Researcher: Which surface does this minibinder cover on its target, the UPF0102 protein BAL199_11231 from Alphaproteobacteria?

Target: MTDANRARQSSKRSRGGGNAATDLRPNGSAQLERRRSAERRGLRAEWLAALWLMLRGYRVLARRVRTPAGEVDLVVRRGSVVVAVEVKARATLDAALDSVSSRQRHRVALGLESFLARRPELAGLNRRFDLVAVQPWRLPVHLADVWRPRR

Starting binder: HKNLTKEEKEEEERIEKLGEKHLANFQKGLEYARKAAASAGSSSSKENAKKAAKYFKIALEALAQVLQ

Predicted starting complex, target first:
């Protein structure tokens, strides 16, 4: 039977109500510190990914592109290809690959198109979506062309 | 985010500015290194190599400041 997802959803019967429980109320101090640590790791990972891509011949066009429709960690170019790059700092490559949801892939695609909309000189370039996985004590892993945007 | 102390915010800004300086100058260093390789055997190659070394030095100094 493949109803494990259903059983997981039914494991909670809270009154819901007044707590609004966006996540910060129960154990907030420990969660806050883990969030801060993850942000610091993400900033360092983005920096290492940019360096790694430069060594592989890419020119970094922008970092941390933020738009109302989406976000892109890095936008880089090599030749006729403009690439939106998602950077994931995880303990294993599998964890980095699993962390890129379909929602995040959609947001990255929208972020790249917003970036390009303001730069007509780039309009003729081929789009590509890459992942850079950053693991402790290992060189970054650059995975090219890991998803395609939906139409 | 608003829970960061003033000292934590200042340190994050310092590291971000140093990281930007490192990345920008490293990218310039690579550009001049490629030019030097493309002009091998000429005085232009030596001049491009000198520029690459200048930018790599600035990048390394910024990196050293991040690392304390």
């Amino acid at each position: 039977m493949t109803d494990a997802n259903r059983a997981r959803q039914s494991s909670k019967r809270s009154r819901g109500g007044g707590n609004a429980a966006t996540d910060l109320r129960p154990n907030g101090s420990a969660q806050l510190e883990r969030r801060r640590s993850a942000e610091r790791r993400g900033l360092r990972a983005e920096w290492l990914a940019a360096l790694w891509l430069m060594l592989r011949g890419y020119r970094v066009l922008a970092r941390r592109v933020r738009t109302p429709a989406g976000e892109v960690d890095l936008v880089v170019r090599r030749g006729s290809v403009v690439v939106a790059v998602e950077v994931k700092a995880r303990a294993t490559l599998d964890a980095a690959l699993d962390s890129v949801s379909s929602r995040q892939r959609h947001r990255v695609a929208l972020g790249l198109e917003s970036f390009l909309a303001r730069r007509p000189e780039l309009a003729g370039l081929n789009r590509r979506f890459d992942l850079v996985a950053v693991q402790p004590w290992r060189l970054p892993v650059h995975l090219a062309d890991v998803w395609r945007p939906r139409r | 985010h608003k829970n960061l102390t003033k000292e934590e915010k200042e340190e994050e800004e310092r590291i971000e500015k140093l990281g930007e300086k490192h990345l920008a100058n490293f990218q310039k260093g690579l550009e001049y290194a490629r030019k030097a390789a493309a002009s091998a055997g000429s005085s232009s190659s030596k001049e491009n190599a000198k520029k690459a070394a200048k930018y790599f030095k600035i990048a390394l100094e910024a990196l050293a400041q991040v690392l304390q």

Modeller: It covers a helix face bearing the target's Trp47, Leu51, Met54 and Leu55, bordered by Arg59, Val60, Arg63 and Arg64. The binder's second helix supplies most contacts, with help from its third. Every structure and binding effect here is a computed prediction, with nothing measured.

Researcher: What happens with the binder mutations E16Q/E31A?

Modeller: Computed binding goes down, so the starting design stays. In the second helix, Glu16 forms salt bridges with the target's Arg63 and Arg64, and Glu31 with its Arg59. The variant removes both charges and has no reliable pose. Lost attraction is plausible, though the two effects can't be separated.

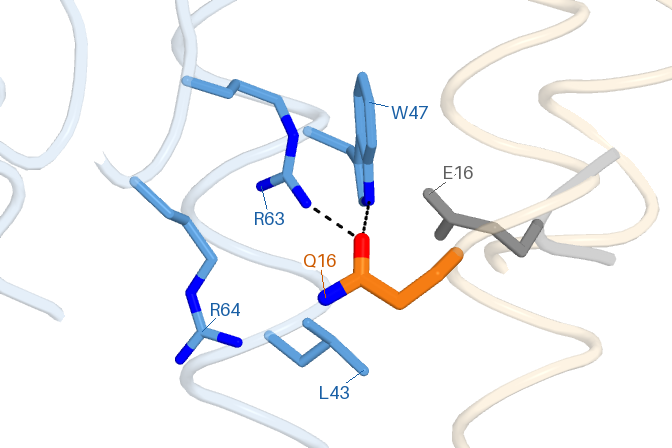
E16Q near the target's Trp47, Arg63 and Arg64, with the old side chain gray, the new one orange and target residues blue. In every panel, a dashed line is a polar contact in that particular model; a bond that most other predictions lack is treated as absent in the text.

Researcher: And H22F, midway along that helix?

Modeller: It scores far above the start and becomes the best design so far. His22 hydrogen-bonds to the target's Trp47 and rests against both it and Leu51. Phenylalanine gives up the bond, keeps the packing and reaches Met54 too. The pose shifts, adding contacts from the binder's Glu20, Val66 and Leu67 to the target's Trp47, Arg44 and Leu48, respectively. A nonpolar ring seems to suit this oily patch better.

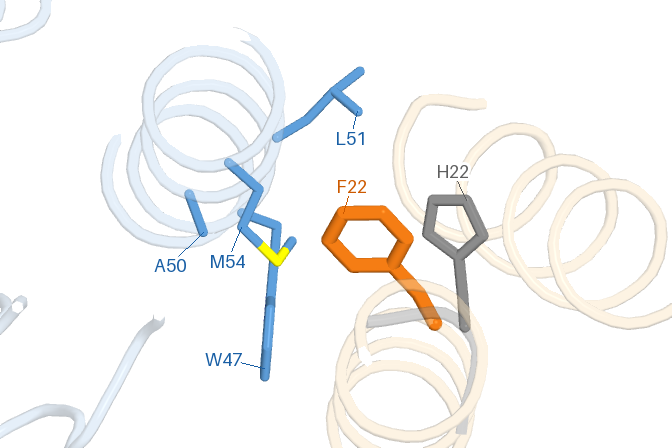
H22F beside the target's Trp47, Ala50, Leu51 and Met54.

Researcher: What does K28T do on top of that?

Modeller: Computed binding goes up, and the mutation is kept. Neither side chain at this second-helix position holds a steady contact, but the binder's Glu31 regains its salt bridge with the target's Arg59. Removing a nearby positive charge may free the glutamate to pair.

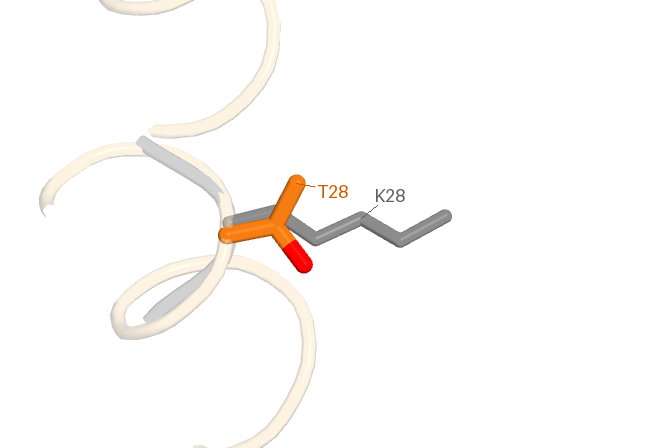
K28T, with no target residue close enough to draw.

Researcher: How about E16L/G19A?

Modeller: This variant scores far below the best design so far, with no dependable pose. Leucine cannot replace Glu16's salt bridge to the target's Arg63. The binder's Gly19 only grazes the target's Trp47, and an added methyl might crowd that ring. Either change could be responsible.

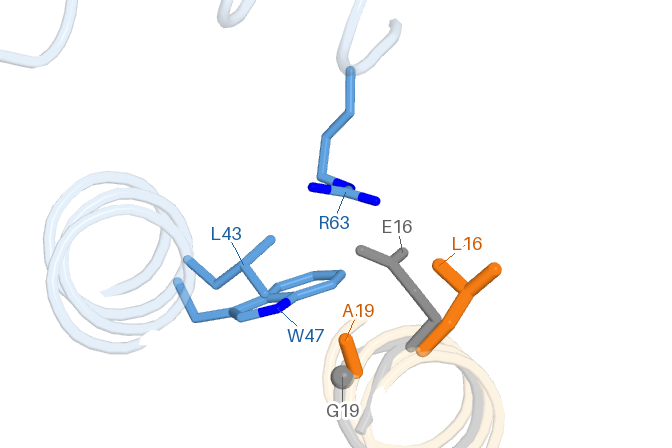
E16L/G19A laid onto the earlier pose, near the target's Leu43, Trp47 and Arg63.

Researcher: What about H1N/A59G?

Modeller: Computed binding rises, and both mutations carry forward. At the binder's tip, Asn1 brushes the target's Arg35, whereas histidine has no lasting contact. Position 59, in the third helix, stays off the target either way. So little contact doesn't explain the gain.

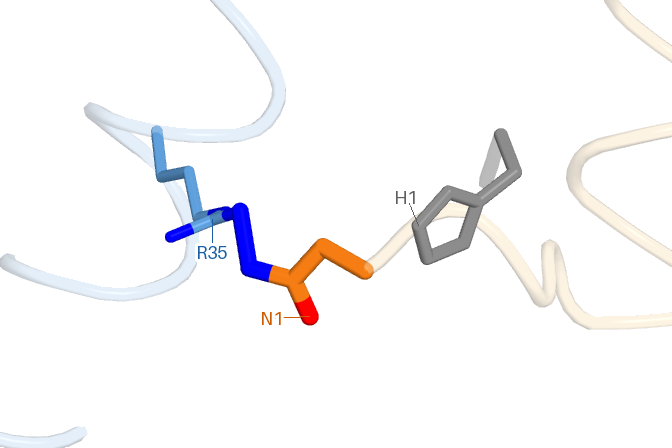
H1N near the target's Arg35, with the old binder laid onto the new pose.

Researcher: Suppose the histidine returns, in N1H/Q27N?

Modeller: Computed binding drops sharply. The binder's Gln27 lies against the target's Met54 and Val60 and hydrogen-bonds to the Val60 backbone. Asparagine, one carbon shorter, just skims Met54, which the binder's Leu30 also stops contacting. Third-helix contacts with the target's Trp47 and Leu51 appear, while the faint Arg35 touch goes. Lost reach at position 27 is the likelier cause, though it isn't isolated.

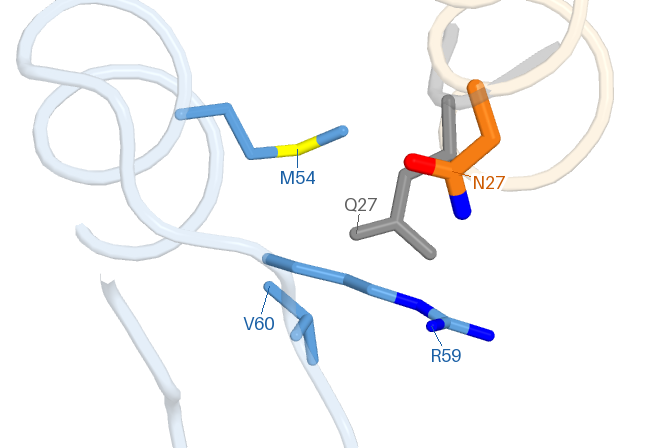
Q27N beside the target's Met54, Arg59 and Val60.

Researcher: How does E12Y/F26L fare?

Modeller: It scores far below the best design so far. Unlike Glu12, Tyr12 engages the target, packing against Leu43 and hydrogen-bonding to Arg64. But Phe26 spans the target's Leu51, Met54 and Leu55, and leucine reaches only Leu51. The pose moves, and the binder's Phe22 and Leu23 both lose Met54. The new contacts apparently cannot make up for thinner central packing.

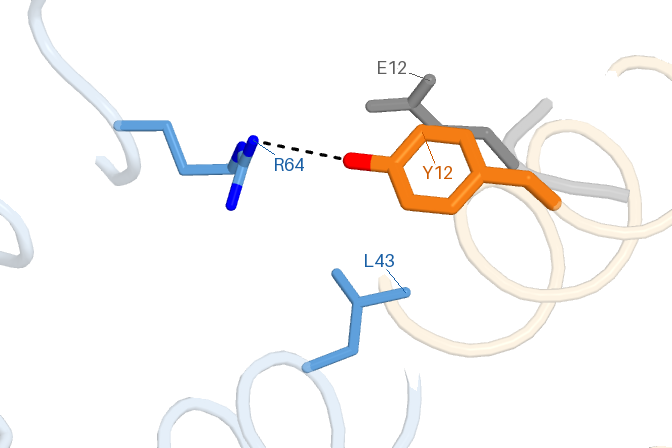
E12Y with the target's Leu43 and Arg64.

Researcher: And E11Q/Q68Y?

Modeller: Computed binding goes down. Position 11, in the second helix, has no steady contact before or after, and the terminal Tyr68 loses glutamine's slight touch on the target's Arg44. The contacts explain little, although losing a negative charge might matter near so many arginines.

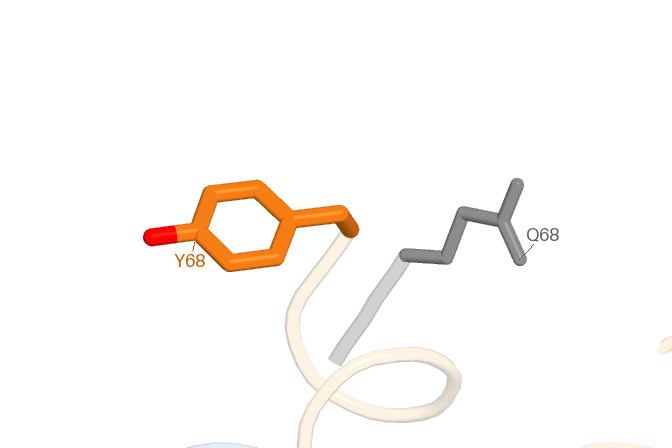
Q68Y, with no target residue within drawing range.

Researcher: What does E20F do alone?

Modeller: It scores below the best design so far. Glu20 both leans on the target's Trp47 and pairs with its Arg63, while phenylalanine keeps only the packing. The binder gains other contacts with the target's Trp47 and Arg40, yet this edge position appears to prefer an acid to a ring.

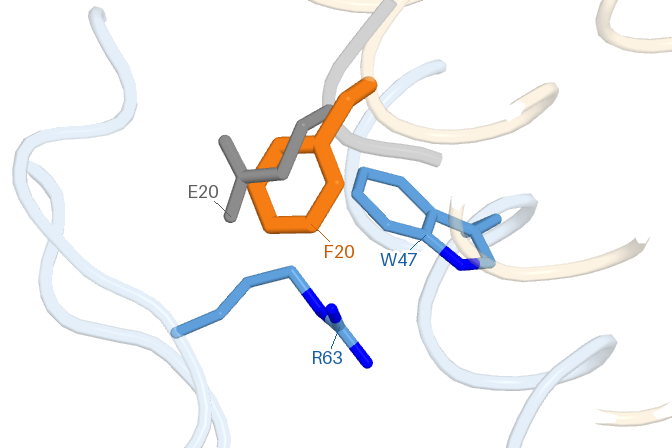
E20F beside the target's Trp47 and Arg63.

Researcher: What comes of E12M/L67Q?

Modeller: Computed binding falls a long way. Met12 adds packing against the target's Leu43, as does the binder's Ile15. In the third helix, Leu67 contacts the target's Arg44 and Leu48, but polar glutamine keeps only Arg44. That loss may count, although this variant and the Tyr12 one also share the removal of Glu12's charge.

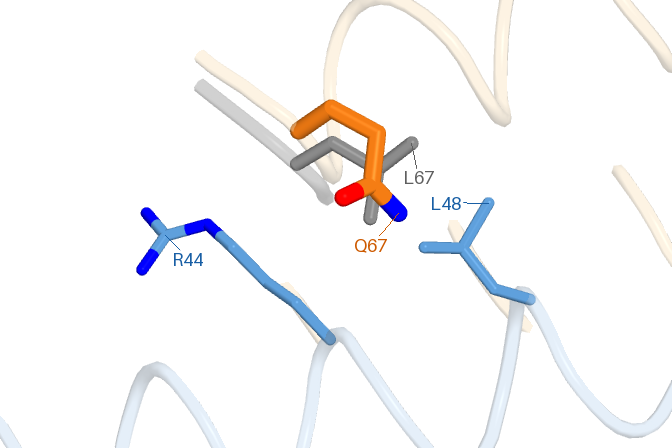
L67Q near the target's Arg44 and Leu48.

Researcher: What about E16I/E20L?

Modeller: The variant scores far below the best design so far and finds no convincing pose. Both glutamates pair with the target's Arg63, and Glu20 also meets its Trp47. Two hydrocarbon side chains leave the arginine without either partner, which fits the earlier declines when these acids are replaced.

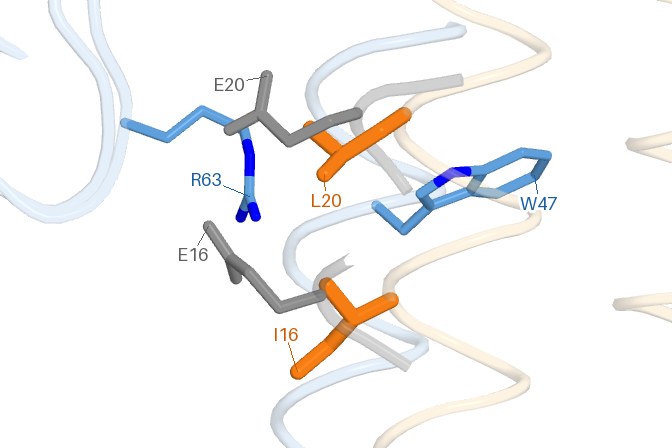
E16I/E20L with the target's Trp47 and Arg63.

Researcher: And E11D/F22Q?

Modeller: Computed binding goes down steeply, and the pose becomes uncertain. Asp11 keeps the charge at a position with no steady contact. Gln22 puts a flexible polar group where phenylalanine covers the target's Trp47, Leu51 and Met54, making it the stronger suspect.

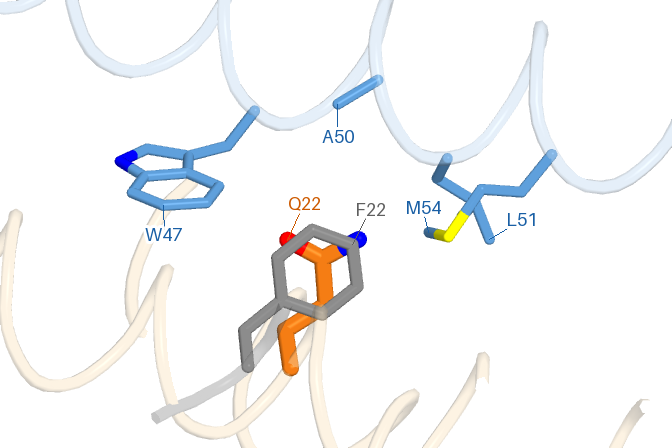
F22Q beside the target's Trp47, Ala50, Leu51 and Met54.

Researcher: What happens with K17R/F56K?

Modeller: It scores above the best design so far and takes its place. Neither position, in the second and third helices respectively, holds a target contact before or after. Elsewhere, the binder's Ile15 settles against the target's Arg40, and its Leu63 against Trp47. The effect looks indirect and can't be assigned to one mutation.

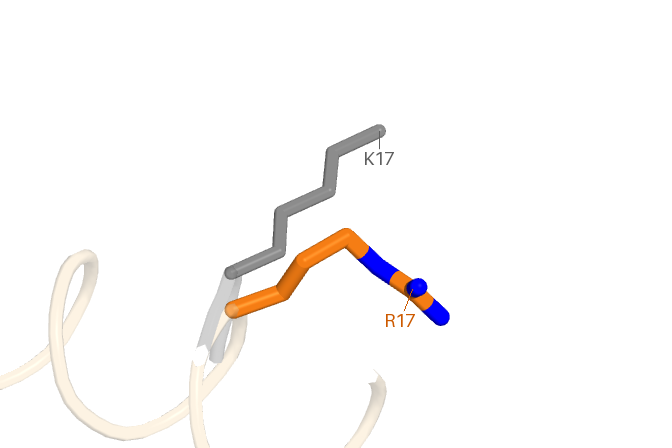
K17R, with no target residue near enough to show.

Researcher: How does I15F compare?

Modeller: Computed binding decreases. Ile15 rests against the target's Arg40, whereas phenylalanine finds no stable contact. The binder's Glu12 also loses the target's Leu43, and its Leu63 loses Trp47. The larger ring probably fits this spot less well than a compact, branched side chain.

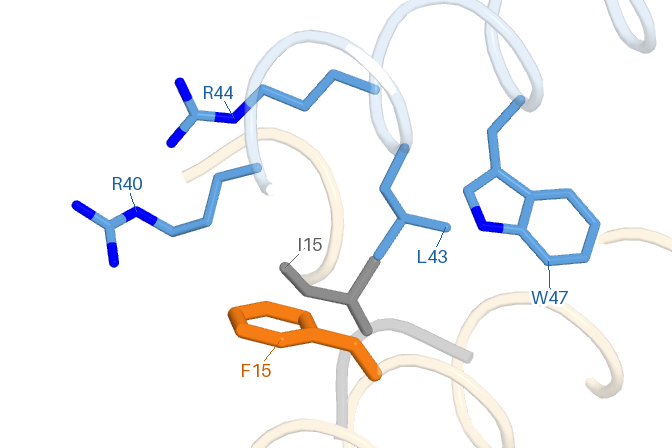
I15F near the target's Arg40, Leu43, Arg44 and Trp47.

Researcher: And N3Q, in the first helix?

Modeller: Computed binding is essentially unchanged, so Asn3 stays. Neither amide has a lasting target contact. The binder's Glu12 gains a salt bridge to the target's Arg36, and its Glu16 a hydrogen bond to Trp47, so extra contacts need not mean a predicted gain.

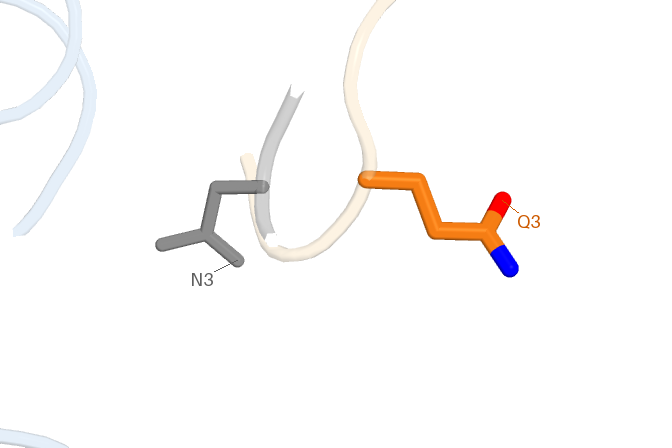
N3Q, with the old binder laid onto the new pose and no target residue close enough to draw.

Researcher: What does E31R/L67I give?

Modeller: It scores below the best design so far. Arg31 loses glutamate's salt bridge and brings a like charge toward the target's Arg59. Ile67 contacts the target's Leu48 in place of Arg44, and the binder's Glu12 and Ile15 lose their packing. The charge reversal is a reasonable explanation, but either mutation may contribute.

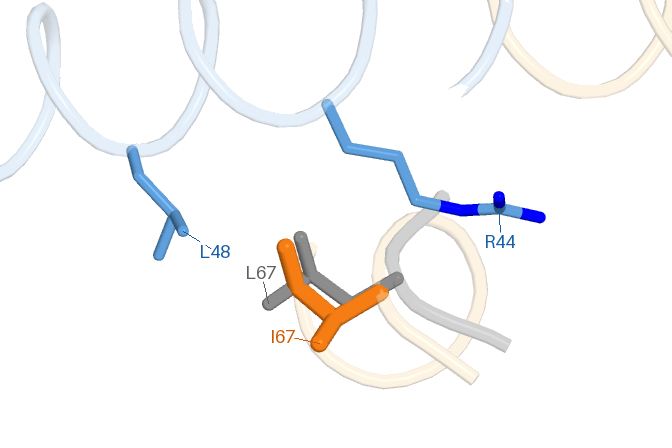
L67I beside the target's Arg44 and Leu48.

Researcher: What about L4F/E8P?

Modeller: Computed binding goes up, and both are carried forward. Position 4, in the first helix, stays off the target. Pro8 keeps glutamate's packing against the target's Arg36 without the salt bridge, while the binder's Glu16 gains packing with Leu43 and a hydrogen bond to Trp47. Proline may steady the start of the second helix, though its effect isn't isolated.

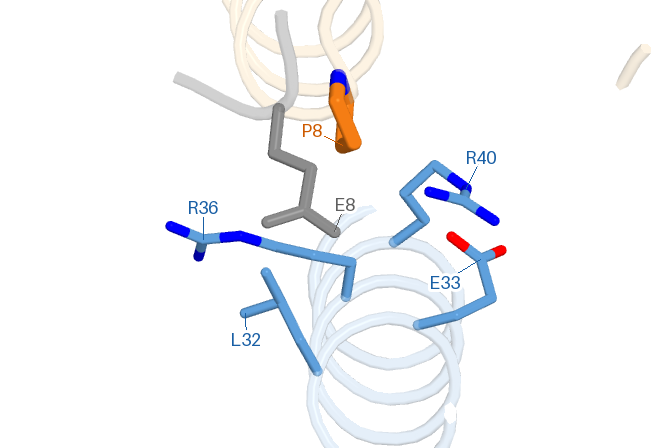
E8P near the target's Leu32, Glu33, Arg36 and Arg40.

Researcher: And F22Q/L67W?

Modeller: This scores far below the best design so far, without a trustworthy pose. Bulky tryptophan replaces a leucine that now only grazes the target's Arg44 and Leu48. Glutamine again removes the ring covering its Trp47, Leu51 and Met54. Two large drops sharing Gln22 point toward that mutation.

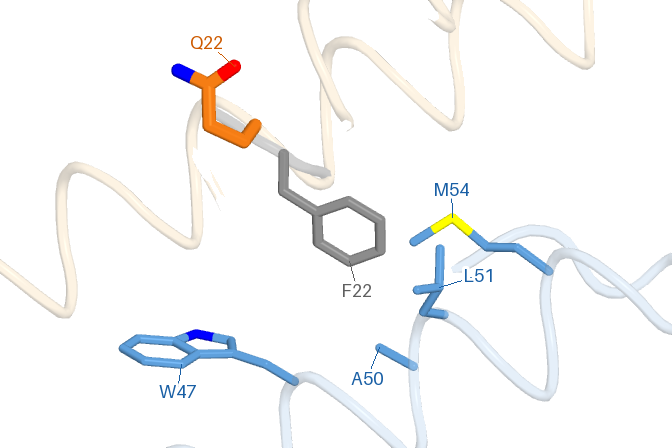
F22Q with the target's Trp47, Ala50, Leu51 and Met54.

Researcher: How does L23V/Q27K do?

Modeller: Computed binding plunges, and no clear pose emerges. Leu23 fits against the target's Trp47, Met54 and Val60, which shorter valine may struggle to span. Lys27 replaces the amide bonded to the target's Val60 backbone and brings positive charge near its Arg59. Both could hurt.

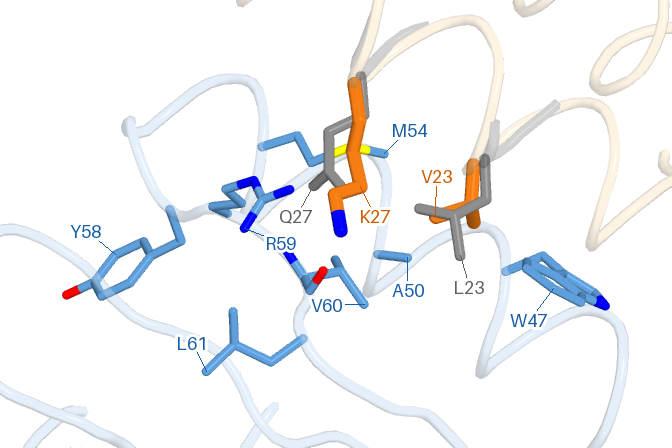
L23V/Q27K laid onto the earlier pose, near the target's Trp47, Met54, Arg59 and Val60.

Researcher: Which design comes out best overall?

Modeller: The one carrying H1N/L4F/E8P/K17R/H22F/K28T/F56K/A59G. It scores far above the start, with a confidently predicted interface.

Final binder: NKNFTKEPKEEEERIERLGEKFLANFQTGLEYARKAAASAGSSSSKENAKKAAKYKKIGLEALAQVLQ

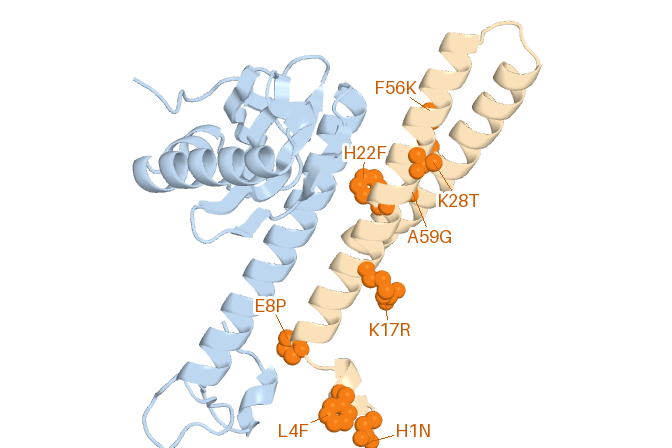
The final complex, with the target pale blue, the binder pale orange and side chains changed from the start as orange spheres.

Researcher: So what does this target want from a binder?

Modeller: The predictions favor broad nonpolar cover of the target's Trp47, Leu51, Met54 and Leu55, supplied by the binder's Phe22, Leu23, Phe26 and Leu30, with Leu63 and Val66 alongside. Phenylalanine at 22 has the clearest support. Binder position 27 appears to need glutamine's reach to the target's Val60 backbone, and position 15 prefers isoleucine to phenylalanine against the target's Arg40.

Around that center, they favor acids facing the target's arginines. In the final model, the binder's Glu11 pairs with Arg44, Glu12 with Arg36, Glu16 with Arg63 and Glu31 with Arg59. Glu20 is also worth keeping, though there it only packs against the target's Trp47.

The predictions argue against neutralizing or reversing those acids, putting glutamine at binder position 22, or shortening the side chains at 23, 26 and 27, although most of that evidence comes from paired mutations.